Researcher: The nanobody covers a patch of the sugar phosphate isomerase YwlF where a helix meets a strand and nearby loops, mixing glutamates with hydrophobic side chains.

The target is: MKIALGSDHGGFVLKEEIKGHLLAKGYEVEDFGCYSLDSVDYNEAAISVSEGVASGLFNRGILVCGTGIGMSIMANKVKGIRAALVHDLFTAKATREHNDTNVLTMGGRVIGGGLALDIVDTWLETEFSNAERHLRRITKINNY

The starting binder, numbered sequentially rather than by an antibody scheme, is: EVQLVESGGGLVQAGGSLRLSCVASGIILSKILVAWYRQPPGNERDWVATILKKYIKYADSVKGRFTVSRDNAKNTLYLQMNSLEPEDTATYYCWDRRNDIWGQGTLVTVSS

Here is the predicted structure of the unmutated complex.
Amino acid sequence: MKIALGSDHGGFVLKEEIKGHLLAKGYEVEDFGCYSLDSVDYNEAAISVSEGVASGLFNRGILVCGTGIGMSIMANKVKGIRAALVHDLFTAKATREHNDTNVLTMGGRVIGGGLALDIVDTWLETEFSNAERHLRRITKINNY
Amino acid sequence: EVQLVESGGGLVQAGGSLRLSCVASGIILSKILVAWYRQPPGNERDWVATILKKYIKYADSVKGRFTVSRDNAKNTLYLQMNSLEPEDTATYYCWDRRNDIWGQGTLVTVSS
Repeated sequence: MKIALGSDHGGFVLKEEIKGHLLAKGYEVEDFGCYSLDSVDYNEAAISVSEGVASGLFNRGILVCGTGIGMSIMANKVKGIRAALVHDLFTAKATREHNDTNVLTMGGRVIGGGLALDIVDTWLETEFSNAERHLRRITKINNY
Repeated sequence: EVQLVESGGGLVQAGGSLRLSCVASGIILSKILVAWYRQPPGNERDWVATILKKYIKYADSVKGRFTVSRDNAKNTLYLQMNSLEPEDTATYYCWDRRNDIWGQGTLVTVSS
């Protein structure tokens, strides 16, 4: 599974923690920045990660900023992306099972690393349910 | 203003090779997702290949025969086409996904 990562400065520390975790688990990971704590707009990383996922170059994207909200908004502007802002294990599972989300966003100022890594594992390991009602709804999202 | 200009098309015999170029201005190709598409006469555009940074994906119909590369210094994307077949006959386009900009295309004709 190929995973694209991105952050702004507010998400940098958490993104680096996630990166180390995924590499240790044997995932193929590409980091689209940022690469330091220097202030930077989240938009470029969000667009690059999301375009890579939408085109099929990557299977999943993970985006981290201060709150995760800007990342979610920007990612969802990219056609083919279903991005979910997730800060708990219940919605980490539900968004995969029901919404077949392909981009995960989180806030580095909102969530601690322990829960964040559990959310990432849950989100990556949960399969889409393929229920007809969910497929129908996803199709409407994708065609909007 | 973003512009993409394809070149290198022409007439080639089946089994031959050809290299297409896509020169960009107004954008930096190494920082964005760029794709090759082709449009056979009278048909829809078909996806050929996509490149983002070092990551490249090919359509099954061209895998192993076509190779994408990029010269960052010249801001130019290349499509090396080997073992050409008549079904490869098409107008070839490069596409900037971010700005939704297409080049004007370059015609490739593969004769038997």

Modeller: Every structure and outcome here comes from prediction, not measurement. Each candidate is compared with the parent, the best design so far.

Researcher: In CDR3, the binder's R97 rests against the target's E51 and hydrogen-bonds to the backbone of its K79. Does R97G make a stronger binder or a weaker one?

Modeller: A much weaker one, by prediction, with no reliable placement on the target. Glycine removes the side chain behind those contacts and may also loosen the loop.

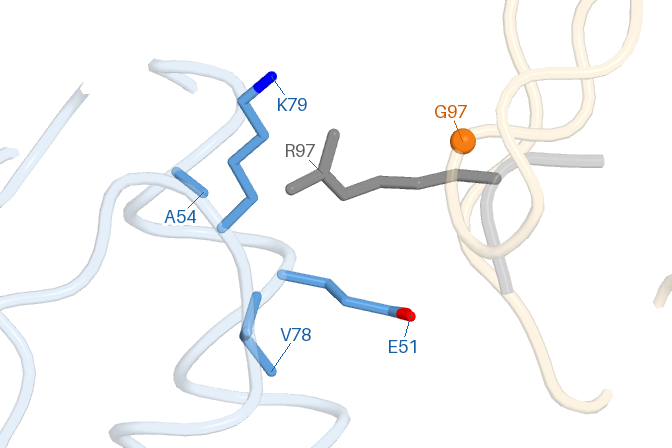
R97G near the target's E51, A54 and K79, with the old side chain gray, the new one orange and target residues blue. Each close-up shows one of several predicted models, with close polar atoms joined by dashes; the text counts only contacts that most of the models share.

Researcher: Is it true that R97T, replacing that same arginine, would leave binding unaffected?

Modeller: No, predicted binding drops, and the pose is again uncertain. Threonine probably lacks the reach and positive charge that suit this acidic spot. R97 stays.

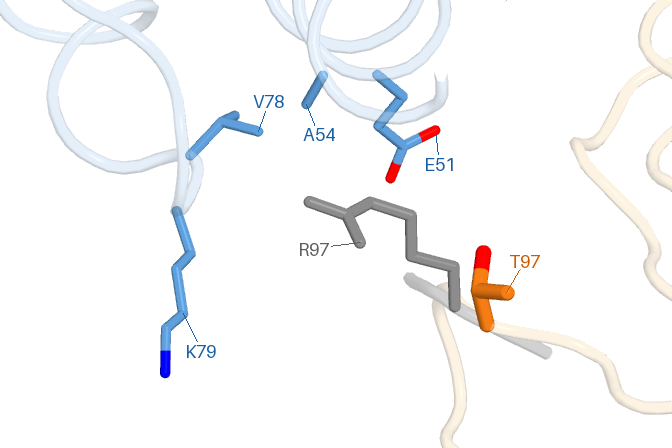
R97T near the target's E51, A54 and K79.

Researcher: In CDR2, the binder's T50 lies against the target's L57. What is the consequence of T50I?

Modeller: Decline, as modelled, without a dependable pose. Isoleucine might seem a natural partner for leucine, but perhaps the space is too tight or the hydroxyl matters. T50 stays.

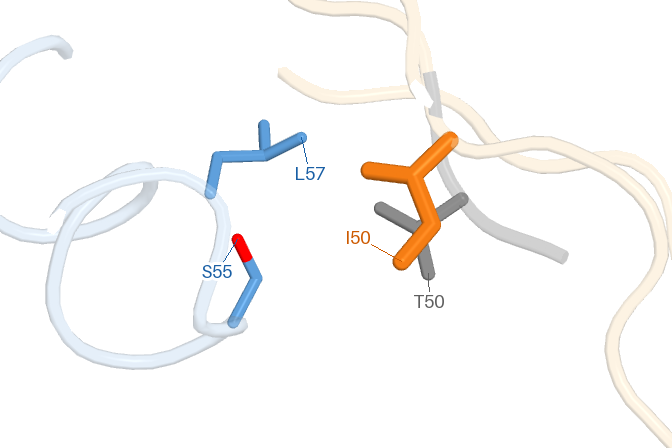
T50I beside the target's S55 and L57.

Researcher: Its neighbour I51 has no consistent contact with the target. What happens when the binder carries I51M?

Modeller: Predicted binding stays about level. Methionine makes no lasting contact either, so the swap seems to happen outside the interface. The parent stands.

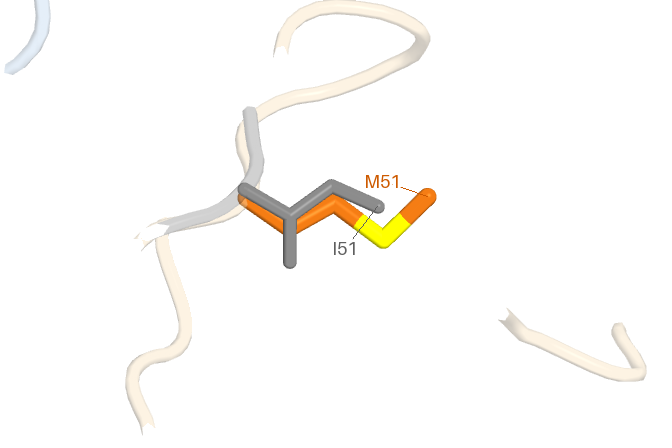
I51M, with no target residue close enough to draw.

Researcher: In CDR1, the binder's K31 only grazes the target's E44 and S48. Is the K31H candidate stronger or weaker?

Modeller: Neither; it is expected to bind about equally and is not kept. Histidine just brushes S48. The lysine's charge apparently contributes little from that distance.

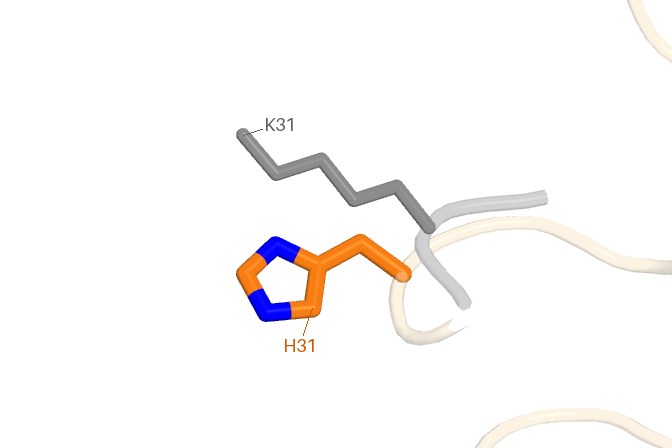
K31H, with no target residue near enough to show.

Researcher: In CDR3, the binder's R98 forms salt bridges with the target's E44 and E51 and leans on its I47. Would R98S leave binding unaffected?

Modeller: Yes, essentially, in the prediction. Serine merely skims E51, but other contacts shift. The binder's K53 pairs with the target's E44, its L52 meets the target's S48, and its Y55 meets the target's L57 while losing a hydrogen bond to E30. That rearrangement may offset the lost bridges. The parent keeps R98.

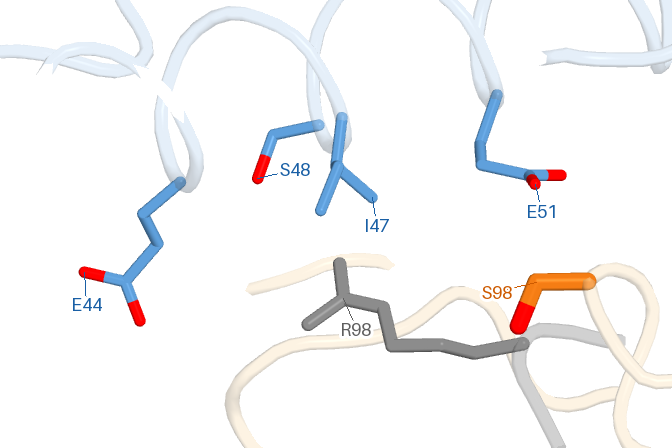
R98S near the target's E44, I47, S48 and E51.

Researcher: In CDR1, the binder's L33 sits against the target's E51. Give me a verdict on L33V.

Modeller: Improvement, as computed. Valine keeps E51 and also touches the target's S55, while the binder's R98 now packs against E51. The shorter side chain may let the helix settle closer. This candidate becomes the parent.

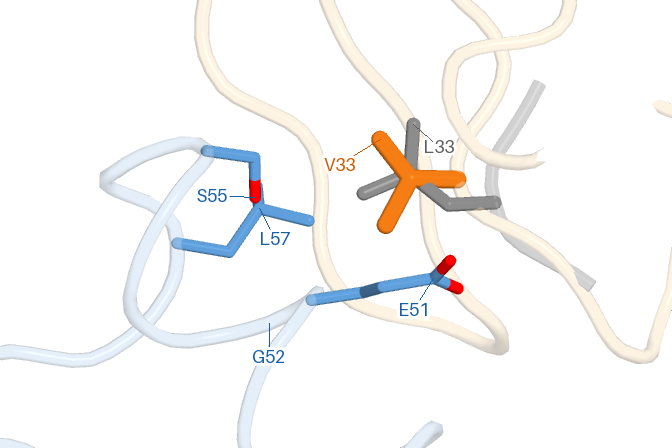
L33V beside the target's E51, G52, S55 and L57.

Researcher: In CDR2, the binder's L52 nestles against the target's F32 and L57. What happens with L52T?

Modeller: Predicted binding deteriorates sharply, and no convincing pose emerges. Threonine is shorter, more polar and branched next to the backbone, any of which could spoil the fit against these hydrophobic residues.

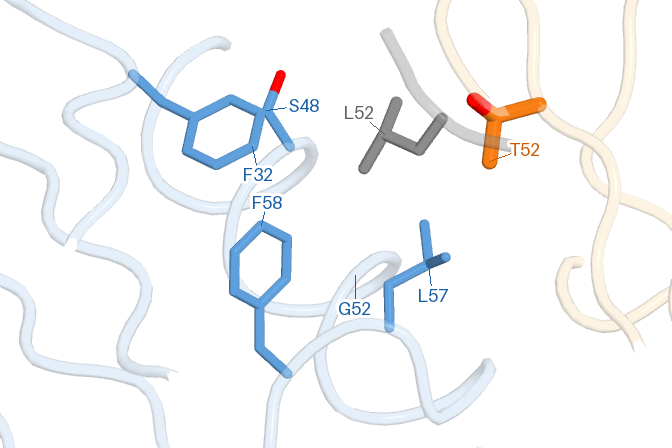
L52T among the target's F32, S48, L57 and F58.

Researcher: Also in CDR2, the binder's Y55 lies against the target's E30 and F58 and hydrogen-bonds to E30. Is Y55G stronger or weaker?

Modeller: Far weaker, by prediction, and its placement is unreliable. Glycine offers neither a ring to cover that surface nor a side-chain donor for the glutamate, which probably explains the loss. The parent is unchanged.

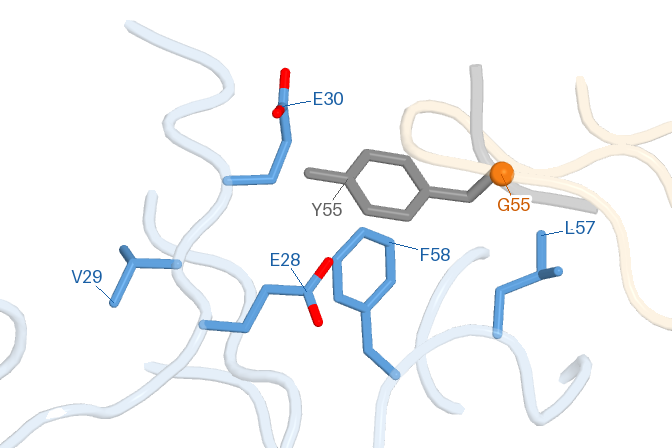
Y55G laid onto the parent's pose, near the target's E30, L57 and F58.

Researcher: Return to the binder's L52, against the target's F32 and L57. Is it true that L52I would make no difference?

Modeller: No, predicted binding falls steeply, with no trustworthy pose. Isoleucine matches leucine in size and hydrophobicity, so shape is the likely problem. Like threonine, it branches at the beta carbon, which may crowd the contact or strain the loop. L52 stays.

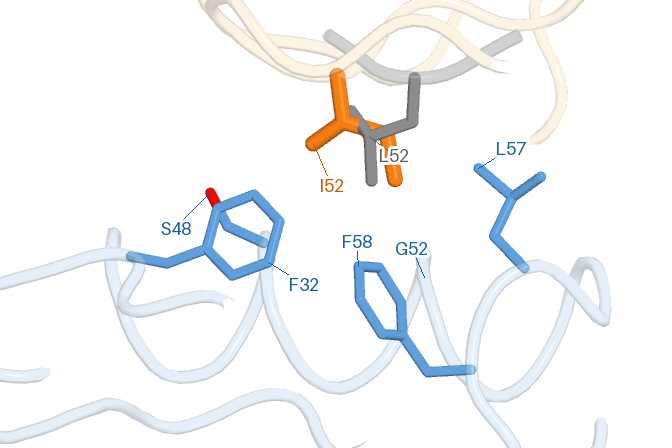
L52I among the target's F32, S48, L57 and F58.

Researcher: The parent still has Y55 on the target's E30 and F58. How would you sum up Y55W?

Modeller: Improvement, and a large one in the model. Tryptophan keeps those contacts, including the hydrogen bond to E30, and extends to the target's K2 and E28. The binder's K53 also comes against E30. The broader ring probably covers more of the strands while its NH takes over as donor. This is the new parent.

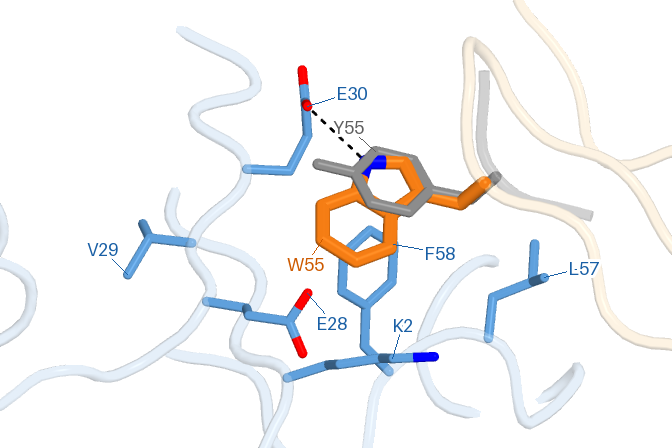
Y55W beside the target's K2, E28, E30 and F58.

Researcher: The binder's K57, in CDR2, lightly brushes the target's G56 and L57. What happens with K57F?

Modeller: Binding is predicted to deteriorate badly, leaving the pose unresolved. Such faint contacts don't explain so large a loss, though the ring's bulk or the missing charge could matter. K57 stays.

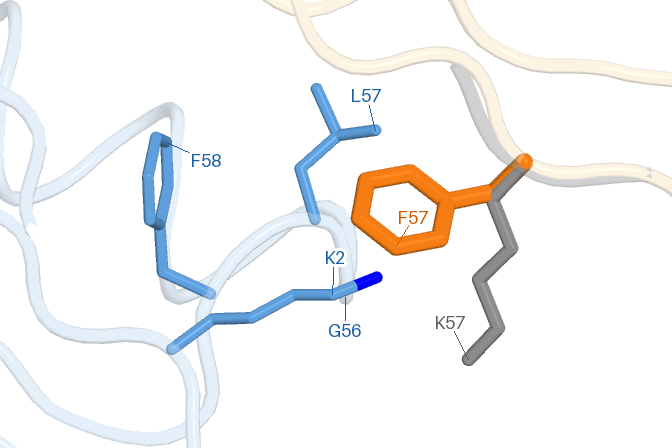
K57F laid onto the parent's pose, near the target's K2, G56, L57 and F58.

Researcher: Next door, the binder's I56 makes only glancing contact with the target's L57. Is I56L stronger or weaker?

Modeller: Neither; modelled binding is about the same, so the parent stands. Leucine touches L57 just as lightly, and branching seems to matter little at this peripheral position.

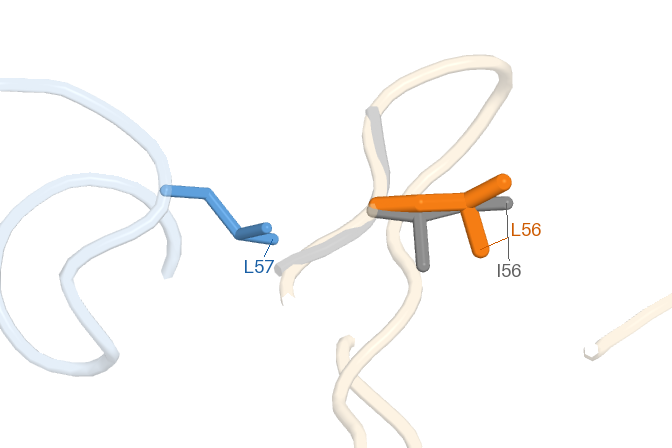
I56L near the target's L57.

Researcher: Take the binder's L52 again, still against the target's F32 and L57. Would L52M leave binding unaffected?

Modeller: No, predicted binding rises. Methionine keeps F32 and trades L57 for S48 on the target's helix. Its flexible, unbranched chain probably adapts to a space that suits neither threonine nor isoleucine. This candidate becomes the parent.

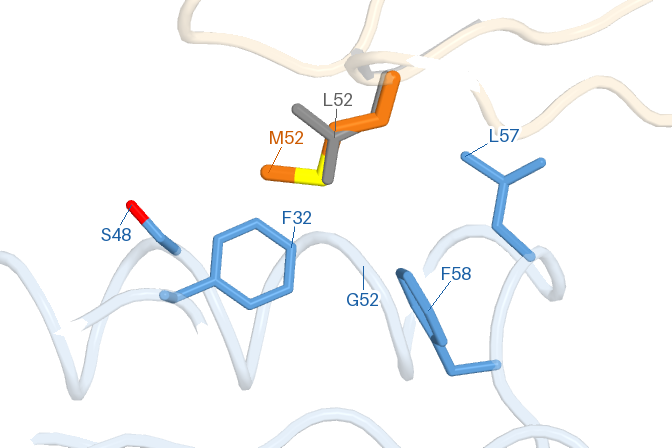
L52M among the target's F32, S48, L57 and F58.

Researcher: In CDR2, the binder's K53 now lies along the target's E30 and F32 and forms a salt bridge with E30. What is the word for K53Y?

Modeller: Decline, predicted to be steep. Tyrosine still touches both residues but cannot form the salt bridge. Meanwhile the binder's R98 loses its packing and salt bridge with the target's E51, and R97 takes them up. The lost charge beside E30 is a plausible cause, though that wider shift may contribute. K53 stays.

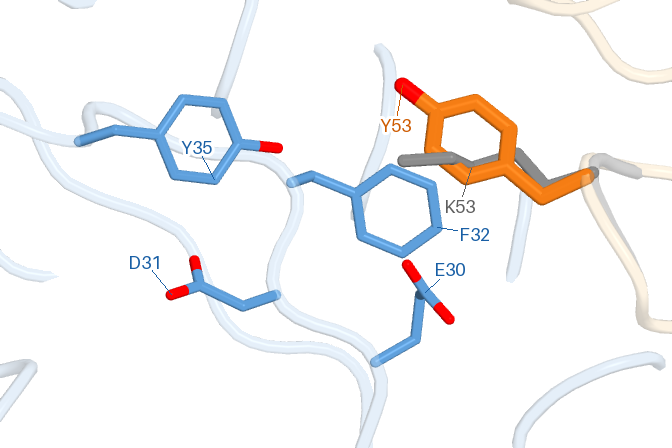
K53Y beside the target's E30, D31, F32 and Y35.

Researcher: Which design is best overall?

Modeller: The one carrying L33V, Y55W and L52M. It has a confidently modelled interface and is predicted to bind far better than the starting design.

Its sequence is: EVQLVESGGGLVQAGGSLRLSCVASGIILSKIVVAWYRQPPGNERDWVATIMKKWIKYADSVKGRFTVSRDNAKNTLYLQMNSLEPEDTATYYCWDRRNDIWGQGTLVTVSS

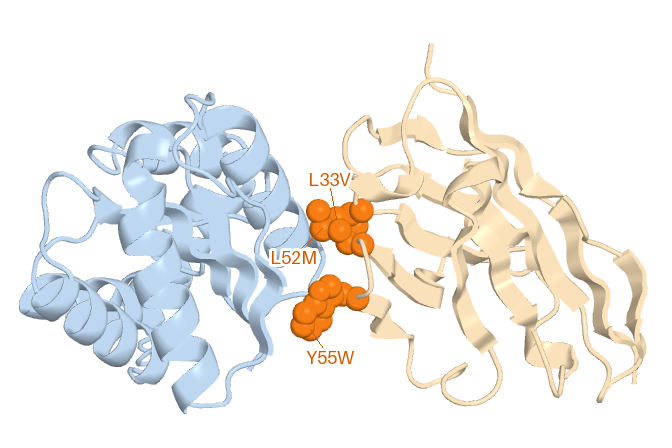
The final complex, with the target pale blue, the binder pale orange and the substituted side chains as orange spheres.

Researcher: So what does this target want from a binder?

Modeller: The predictions favor hydrophobic packing flanked by positive charges, with CDR2 carrying much of the interface. Binder position 55 wants a broad aromatic donor, best as tryptophan, covering the target's K2, E28, V29, E30 and F58 and hydrogen-bonding to E30. Position 52 wants a hydrophobic chain without beta branching, best as methionine, against the target's F32 and S48. Position 53 favors lysine paired with the target's E30.

Along the helix, the predictions favor compact valine at binder position 33, against the target's E51 and S55. They also favor arginine at 97 over glycine or threonine, although in the final model it rests on the target's A54 rather than its original partners. The binder's R98 bridges to the target's E44 and E51, yet serine is tolerated there in the starting design, so a salt bridge need not be essential.

Binder positions 31, 51 and 56 appear indifferent to the substitutions tried. The predictions argue against glycine at 55, isoleucine at 50, threonine or isoleucine at 52, and replacing the lysine at 53 with tyrosine or the one at 57 with phenylalanine.